Reading a nanobody interface with a TIGR00268 family protein

An arginine on a strand of the target reaches out to an aspartate of the starting nanobody, at the centre of a site that also takes in helices and loops. The target is a TIGR00268 family protein from Candidatus Lokiarchaeota archaeon, possibly one domain of it. Every structure and outcome here is computed, and none comes from a measurement.

Target sequence: MACFSSRIPYDQEINEEKLDMIREAETFLRNTYNLNQLRVRLHAGKLARIELMPEDIMKVMTNENVKKIKTKFKQLGFCYITIDLEGFRSGSLNEVLTFNEED

Starting nanobody: QVQLQESGGGLVQAGGSLRLSCAASGSDFIFVYMDWDRQAPGKQRELVATIDYTGIIYYADSVKGRFTISRDNAKNTVYLQMNSLKPEDTAVYYCNADILGGGTYTTEYWGQGTQVTVSS

Predicted starting complex, target first:
């Protein structure tokens, strides 16, 4: 699949395809590396942001594994593949810093 | 633009139950990840429960067996059924979601929080 399509996407079909990309990416990581909690977040430009448990980051991101992950994620349709250095965290977001507190 | 609207918080006696709801306004979106977090005064926010698009669910150890997360995709709503409530469950409960909407990527949204107070 090309990283940048010249076709106008069909919104409903694209949503199902994007869900499949996320699901298959998470399944691949979970099964290949026996991981517990993880997420693959899809961002604009088909960018994958991988959230692993902090203890899994260094264990998974070896040179050999990075090549396998890159190949699989590209096959799934991701154009950019990134790792979140903060990892999978309780609440998965830093919303505590962005709660609508008065300035 | 999607907004999350939380409801169902309140004051309840220990041993009682509450059901929190988190409804997303808008159309043509899918919940990819849905989390309930809570924050008690002076404490760090903690994950309470999560459910994803595939139905994979996790609970914090402190709520297992008492809380149940579920979703209704037709109503774009996620629920947290809280049974056998204890005073230590007192907190502001936050819903957050990673939603695949009318674009080509997921977007994260947060609710404003709802207070749950469990009296002894």
């Amino acid at each position: 699949m090309a990283c940048f399509s010249s076709r106008i996407p069909y919104d409903q079909e694209i949503n199902e395809e994007k869900l499949d990309m996320i699901r298959e990416a998470e399944t691949f990581l979970r099964n290949t590396y026996n991981l517990n909690q993880l997420r693959v977040r899809l961002h604009a430009g088909k960018l994958a942001r991988i959230e692993l448990m902090p203890e899994d980051i260094m264990k998974v991101m070896t040179n050999e594994n990075v090549k396998k992950i890159k190949t699989k994620f590209k096959q799934l349709g991701f154009c950019y593949i990134t790792i979140d250095l903060e990892g999978f965290r309780s609440g998965s977001l830093n919303e505590v810093l962005t709660f609508n507190e008065e300035d | 633009q999607v907004q999350l609207q939380e409801s169902g918080g309140g004051l309840v006696q220990a041993g009682g139950s509450l059901r929190l709801s988190c409804a997303a306004s808008g159309s043509d979106f899918i919940f990819v990840y849905m989390d309930w977090d809570r924050q008690a005064p002076g404490k760090q926010r903690e994950l309470v429960a999560t459910i994803d698009y595939t139905g994979i669910i996790y609970y914090a150890d402190s709520v297992k067996g008492r809380f149940t997360i579920s979703r209704d995709n037709a109503k774009n709503t996620v629920y947290l059924q809280m049974n056998s409530l204890k005073p230590e469950d007192t907190a502001v409960y936050y819903c957050n979601a990673d939603i695949l909407g009318g674009g080509t990527y997921t977007t994260e949204y947060w609710g404003q929080g709802t207070q749950v107070t469990v009296s002894s």

Numbering runs sequentially along each chain and follows no antibody scheme. All substitutions are in the nanobody, whose binding loops are CDR1, CDR2 and CDR3. Each step is compared with the reference, the best design so far.

1. Can changing threonine 54 to aspartate be regarded as beneficial for predicted binding? Yes, it is beneficial. This CDR2 threonine has no steady partner, whereas aspartate forms a salt bridge with Arg23 on a target helix. The new charge pair probably explains the gain, though binder Leu47 also finds target Phe88 and binder Tyr33 loses a hydrogen bond. Asp54 enters the reference.

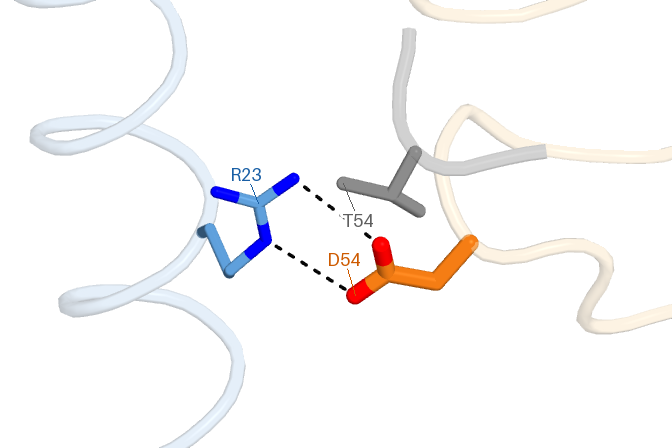
Threonine 54 to aspartate beside target Arg23, with the old side chain gray, the new one orange and target residues blue. In every panel, a dashed line is a polar contact in that particular model; the text follows the consensus of the predictions, so the two can differ.

2. Is predicted binding up, down or flat after threonine 104 to serine, threonine 106 to leucine and threonine 107 to glutamate in CDR3? Up. Leu106 keeps the backbone hydrogen bond with target Leu42 and adds nonpolar contact with target Ile22 and Arg41. Ser104 and Glu107 only graze the target, and binder Tyr33 regains its bond to the target's Val40 backbone. Leucine is the likeliest contributor, but it is not isolated. All three carry forward.

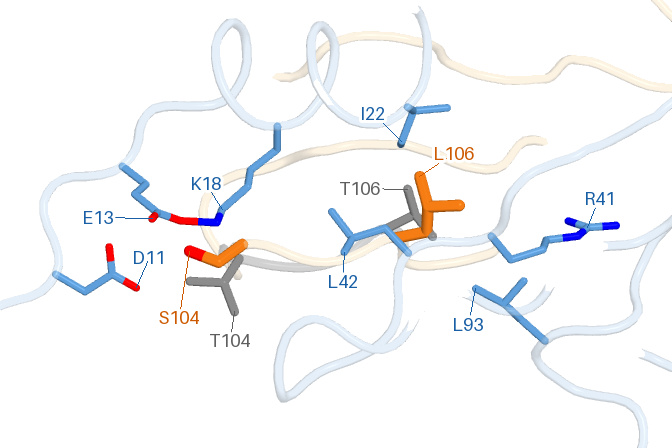
Threonine 106 to leucine and threonine 104 to serine, with target Lys18, Ile22, Arg41, Leu42 and Leu93.

3. Suppose CDR3 aspartate 98 goes to glutamate: is that a predicted upgrade? No, more of a wash. Both acids pair with target Arg41, and the longer one also reaches target Leu93. Other contacts come and go, and either length seems to serve. The reference stays.

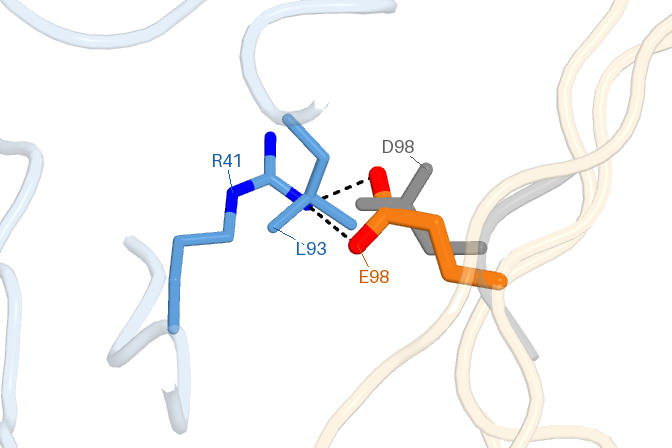
Aspartate 98 to glutamate, with target Arg41 and Leu93.

4. Is glutamate 107 to methionine expected to help engage the target? No, it is inconsequential. Both side chains merely brush target Leu93, so charge apparently matters little at this peripheral CDR3 position. Glu107 remains.

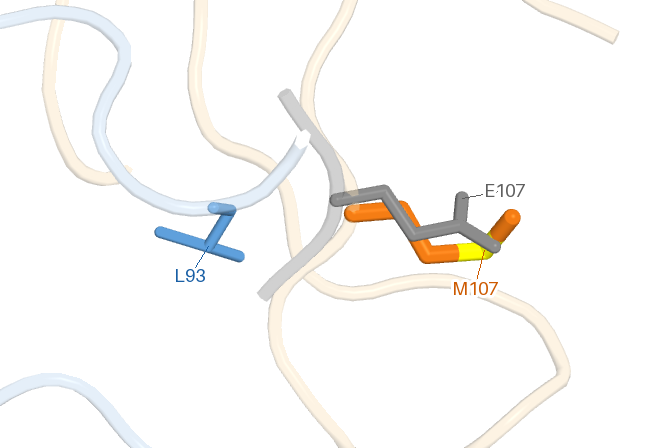
Glutamate 107 to methionine beside target Leu93.

5. Where does predicted binding go after tyrosine 33 to phenylalanine, aspartate 54 to glycine and tyrosine 105 to lysine? Far down, and the nanobody cannot be placed reliably. In the reference, CDR1 Tyr33 hydrogen-bonds to target Glu26 and the Val40 backbone, Asp54 pairs with target Arg23, and Tyr105 lies against target Leu42, His43 and Ala44. The step removes a hydroxyl, a charge and a ring together, so the blame cannot be divided. None is kept.

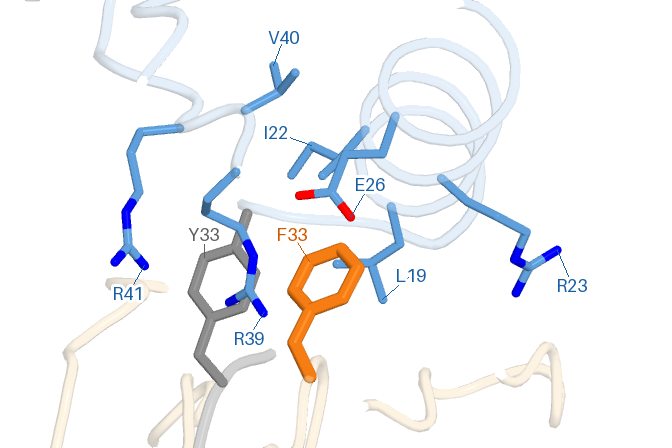
Tyrosine 33 to phenylalanine, with target residues including Glu26, Arg39 and Val40.

6. Would swapping CDR2 tyrosine 58 to serine upgrade predicted binding? No, it is about even. The ring rests on target Gln37, while serine hydrogen-bonds to the same residue. One kind of contact may offset the other. Tyr58 stays.

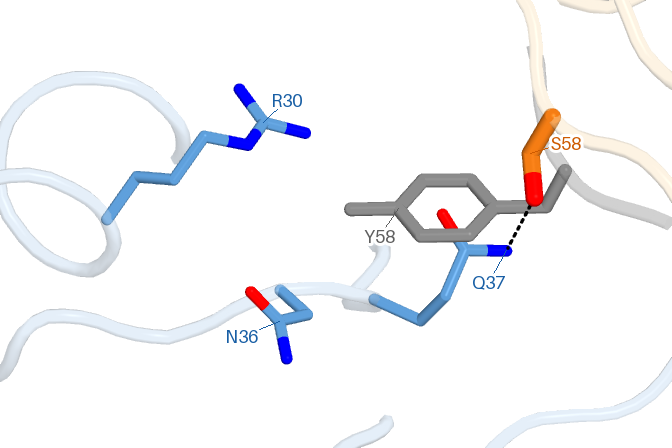
Tyrosine 58 to serine, with target Arg30, Asn36 and Gln37.

7. Are phenylalanine 31 to isoleucine, isoleucine 57 to threonine, aspartate 98 to glutamate and glycine 102 to serine together beneficial in the prediction? Yes, they are. Positions 31 and 57 have no steady target contact before or after, and Glu98 alone makes no difference in step 3. Position 102 gives up its backbone bond to target Asn15, which binder Gly101 and Ser104 now engage. Binder Asp35 loses its salt bridge to target Arg39, and binder Tyr53 its bond to target Glu26. These mixed changes do not clearly explain the gain. All four substitutions join the reference.

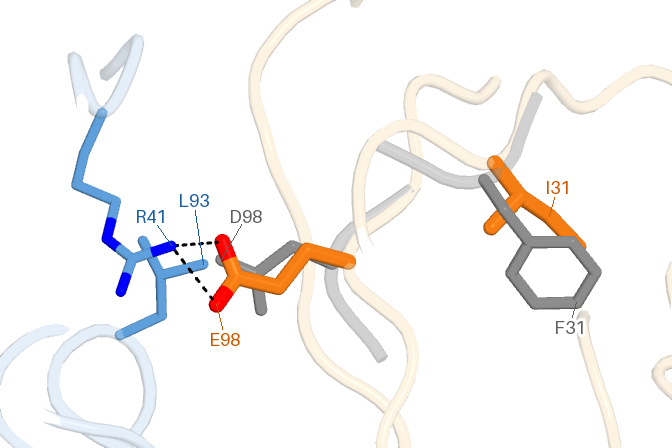
Aspartate 98 to glutamate and phenylalanine 31 to isoleucine, with target Arg41 and Leu93.

8. Up, down or flat: predicted binding after tyrosine 53 to phenylalanine, glutamate 98 to aspartate, serine 104 to threonine and glutamate 108 to aspartate? Sharply down. Phe53 still meets target Leu19 and Arg23, and Asp98 still pairs with target Arg41. However, Thr104 lacks serine's hydrogen bond to target Asn15, and the shorter Asp108 loses the bond to target Gly91. Conservative substitutions can evidently be costly, though these small losses do not identify a cause. The reference holds.

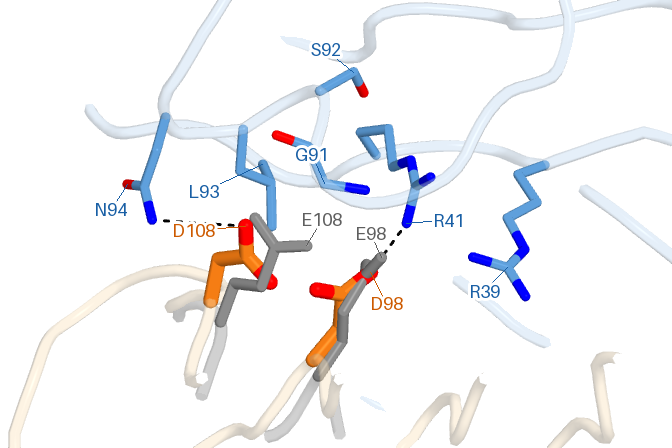
Glutamate 108 to aspartate and glutamate 98 to aspartate, with target Arg39, Arg41 and Gly91 through Asn94.

9. Suppose the design takes aspartate 54 to tyrosine, leucine 100 to lysine and glycine 101 to leucine: is that a predicted upgrade? No, a severe downgrade, with no trustworthy arrangement of the complex. The acid facing target Arg23 is gone, a positive charge replaces a leucine lying against target Lys18, and bulk arrives where Gly101 bonds to target Asn15. Any of these could hurt, and all are dropped.

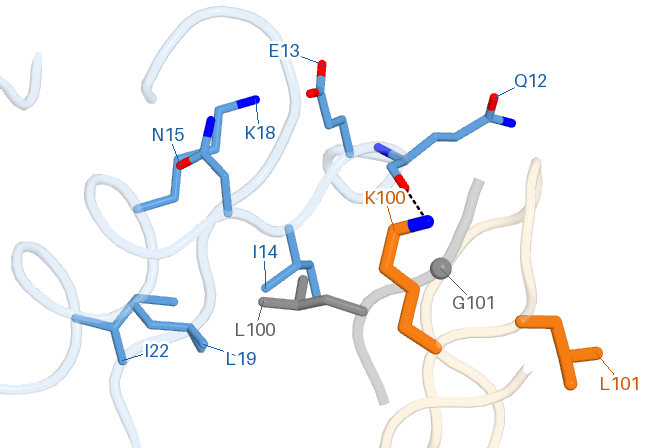
Leucine 100 to lysine and glycine 101 to leucine, with target residues including Asn15, Lys18 and Leu19.

10. Does leucine 100 to phenylalanine alone benefit predicted binding? No, it is strongly detrimental. This CDR3 leucine nestles against target Asn15, Lys18 and Leu19, with its backbone bonded to Asn15. Phenylalanine also reaches target Ile22 and Leu42, but that backbone bond disappears, as do the hydrogen bonds from binder Ser104 to target Asn15 and binder Tyr33 to target Val40. The ring may gain its reach by displacing its neighbours. Leu100 stays.

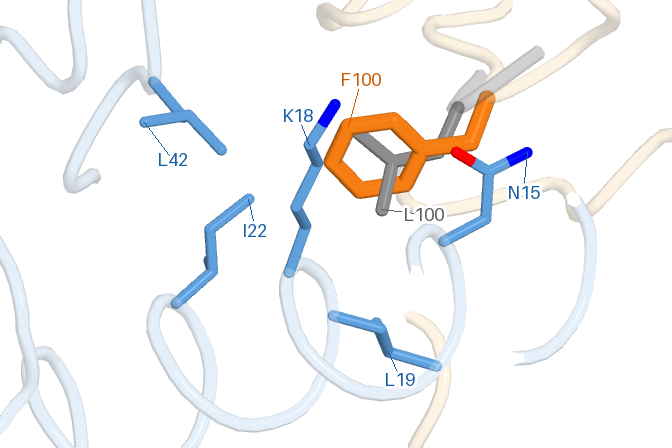
Leucine 100 to phenylalanine, with target Asn15, Lys18, Leu19, Ile22 and Leu42.

11. Which way does predicted binding move with leucine 100 to tryptophan? Steeply down. Tryptophan hydrogen-bonds to target Asn15 and extends to target Ile22, and new salt bridges form with target Arg39. Yet leucine's backbone bond is lost, binder Ile30 leaves target Asn15 and Glu16, and binder Tyr33 again releases target Val40. A large ring seems to fit poorly, and the reference is unchanged.

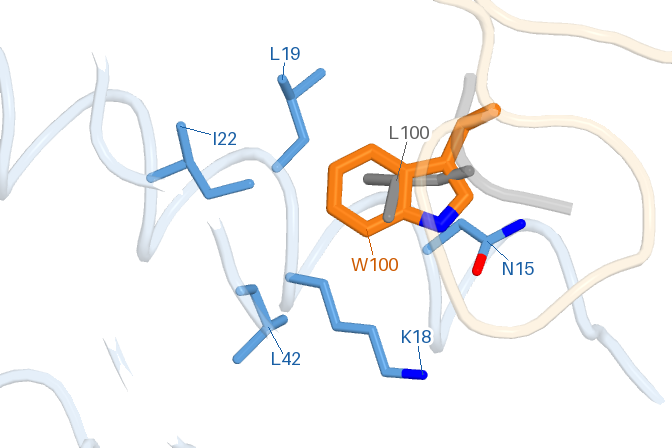
Leucine 100 to tryptophan, with target Asn15, Lys18, Leu19, Ile22 and Leu42.

12. Would leucine 100 to serine be an upgrade in the prediction? No, a large downgrade. Serine hydrogen-bonds to target Asn15 but no longer reaches target Lys18 or Leu19, and the nanobody shifts. With both larger and smaller replacements faring badly, the site appears to need leucine's particular size and nonpolar shape. Leu100 is retained.

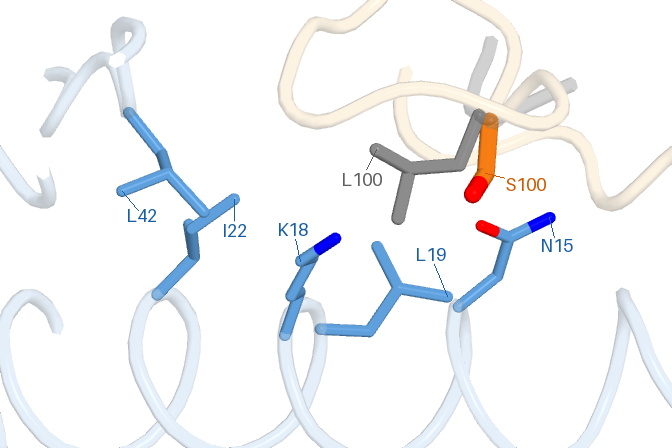
Leucine 100 to serine, with target Asn15, Lys18, Leu19, Ile22 and Leu42.

13. Can aspartate 54 to glycine, tyrosine 58 to arginine and leucine 106 to tyrosine be expected to benefit binding? No, they are highly detrimental, leaving the binding position uncertain. The acid for target Arg23 is removed, and a charge replaces the ring touching target Gln37 and Phe88. Tyrosine may also crowd leucine's space among target Ile22, Arg41, Leu42 and Leu93. The effects cannot be separated, and none carries forward.

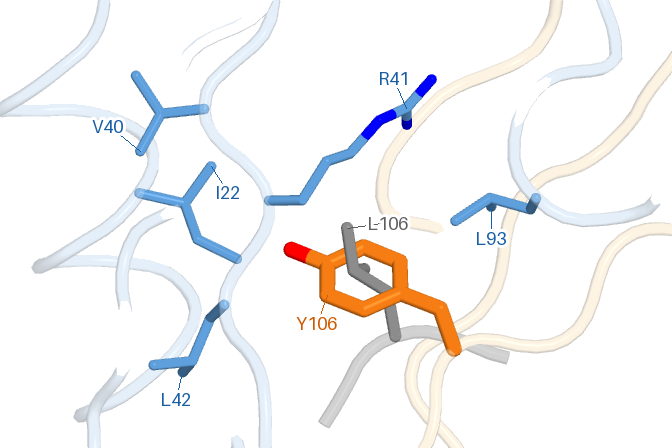
Leucine 106 to tyrosine, with target Ile22, Val40, Arg41, Leu42 and Leu93.

14. Is predicted binding up, down or flat after isoleucine 30 to valine, tyrosine 58 to glutamine and glutamate 108 to serine? Down. Val30 in CDR1 loses target Glu16, Gln58 loses target Phe88, and Ser108 keeps target Leu93 but loses Gly91 and Asn94. Each side chain is smaller, so the combined loss of surface is a plausible cause. The reference stands.

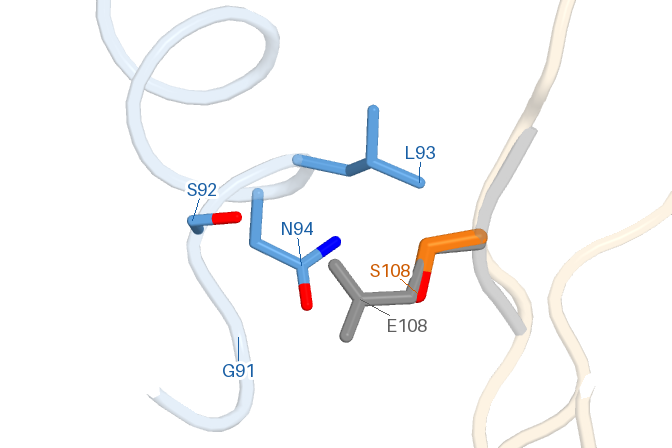
Glutamate 108 to serine, with target Gly91 through Asn94.

15. Suppose glutamate 108 goes to isoleucine: does predicted binding get an upgrade? No, it is much the same. This CDR3 position loses its hydrogen bonds to the backbone of target Gly91 and Asn94 but still covers both, along with Leu93. Binder Trp110 gains a bond to target Asn94, and binder Asp35 one to target Ser90, perhaps compensating. The charge looks dispensable, though Glu108 stays.

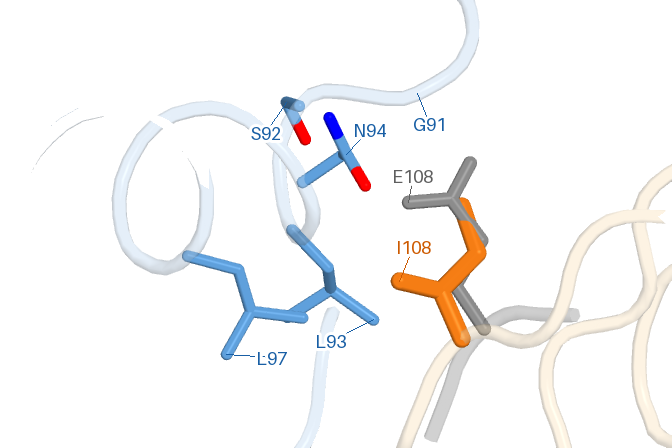
Glutamate 108 to isoleucine, with target Gly91 through Asn94 and Leu97.

16. Is glycine 101 to methionine beneficial for modelled binding? No, it is detrimental. Glycine's backbone bonds to target Asn15, whereas methionine only skims it. Binder Ser104 also loses its bond to that asparagine, and binder Leu106 leaves target Ile22. Glycine's flexibility probably lets CDR3 settle against the helix, and it is kept.

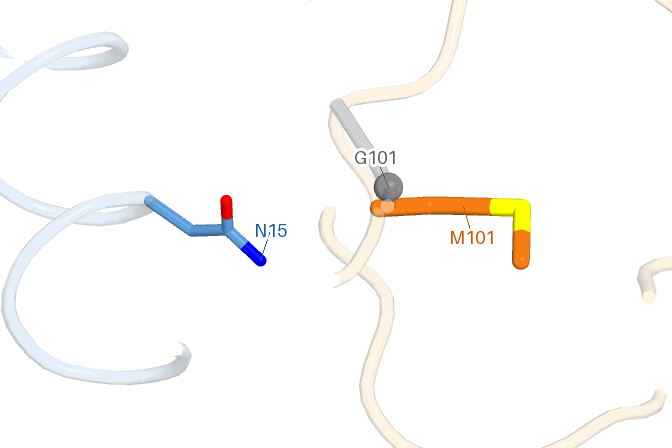
Glycine 101 to methionine beside target Asn15.

17. How does predicted binding move after tyrosine 53 to proline, serine 104 to aspartate, tyrosine 105 to isoleucine and leucine 106 to asparagine? Far down. Pro53 still touches target Leu19 and Arg23, but Asp104 loses the bond to target Asn15, Ile105 leaves target Leu42 and His43, and Asn106 retains only target Leu42. CDR3's reduced coverage may outweigh new salt bridges to target Arg30 and Arg39, though proline could also contribute. The reference is unaltered.

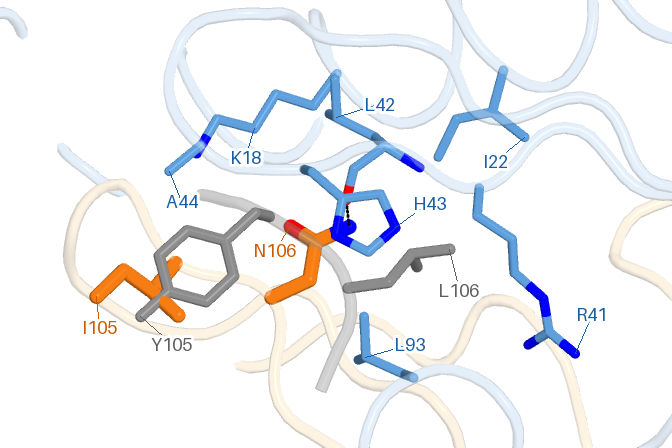
Leucine 106 to asparagine and tyrosine 105 to isoleucine, with target residues including Ile22 and Arg41 through Ala44.

18. Would glutamate 98 to tyrosine, leucine 100 to glutamine and glutamate 108 to isoleucine make a predicted upgrade? No, a major downgrade, and no dependable complex emerges. Ile108 is tolerated alone, so suspicion falls on removing the acid that pairs with target Arg41 and making position 100 polar beside target Leu19. All three are discarded.

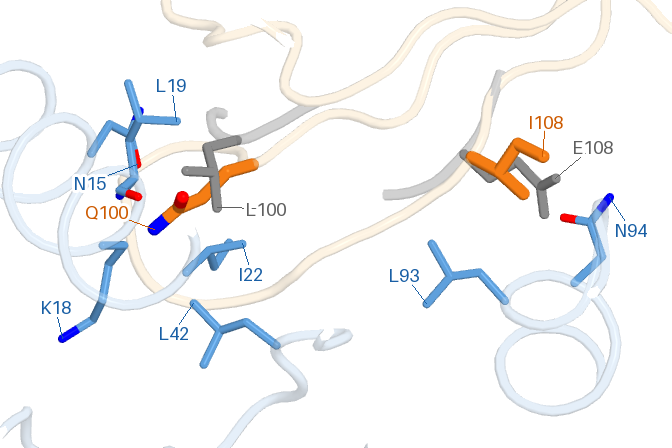
Glutamate 108 to isoleucine and leucine 100 to glutamine, laid onto the earlier design's pose, with target residues including Asn15, Leu19, Leu93 and Asn94.

19. Can tyrosine 53 to isoleucine be regarded as beneficial for predicted binding? No, it is very detrimental. The CDR2 tyrosine spans target Leu19 and Arg23, while isoleucine reaches only Leu19, and binder Ser104 loses its bond to target Asn15. Phenylalanine and proline keep both helix contacts in steps that also fare badly, so tyrosine itself may matter, although those steps contain other substitutions. Tyr53 remains.

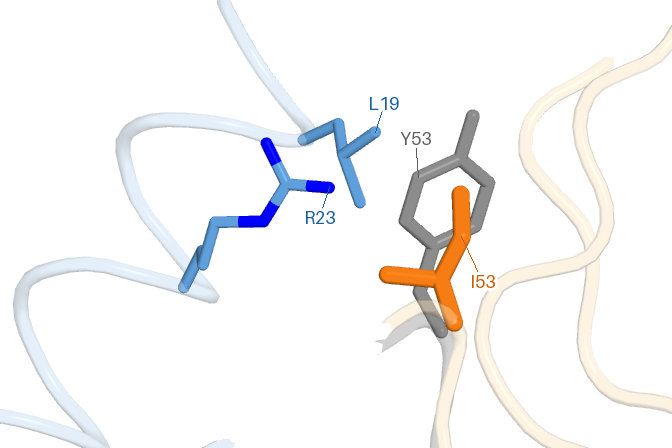
Tyrosine 53 to isoleucine, with target Leu19 and Arg23.

The best design overall comes from step 7 and combines the substitutions of steps 1, 2 and 7. Its predicted binding is far better than the start's, with moderate confidence in the modelled interface.

Final nanobody: QVQLQESGGGLVQAGGSLRLSCAASGSDFIIVYMDWDRQAPGKQRELVATIDYDGITYYADSVKGRFTISRDNAKNTVYLQMNSLKPEDTAVYYCNAEILGSGSYLEEYWGQGTQVTVSS

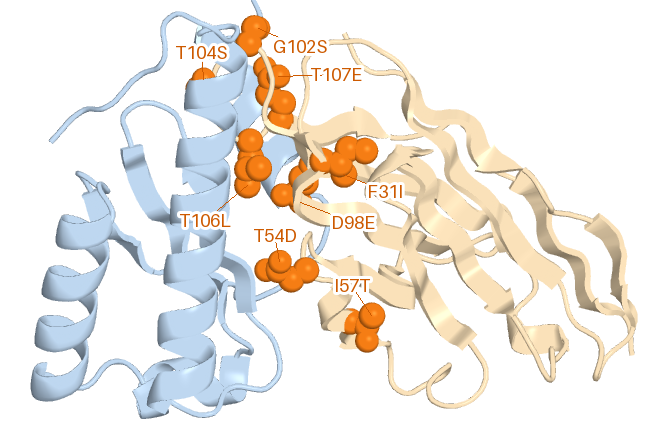
The whole final complex, with the target pale blue, the binder pale orange and side chains that differ from the start as orange spheres.

The predictions favor a binder that fits closely along the target helix bearing Asn15, Leu19 and Arg23. Single substitutions support leucine at binder position 100, glycine at 101, tyrosine at 53 and aspartate at 54. With less direct evidence, they favor either acid at 98 for target Arg41, Ser104 for target Asn15, Tyr33 for target Glu26 and Val40, and Tyr105 and Leu106 along the target strand around Leu42. Binder positions 58, 107 and 108 tolerate serine, methionine and isoleucine, respectively. The predictions argue against rings or small polar side chains at 100, bulk at 101, isoleucine at 53, and combinations that remove the acids facing the target's arginines.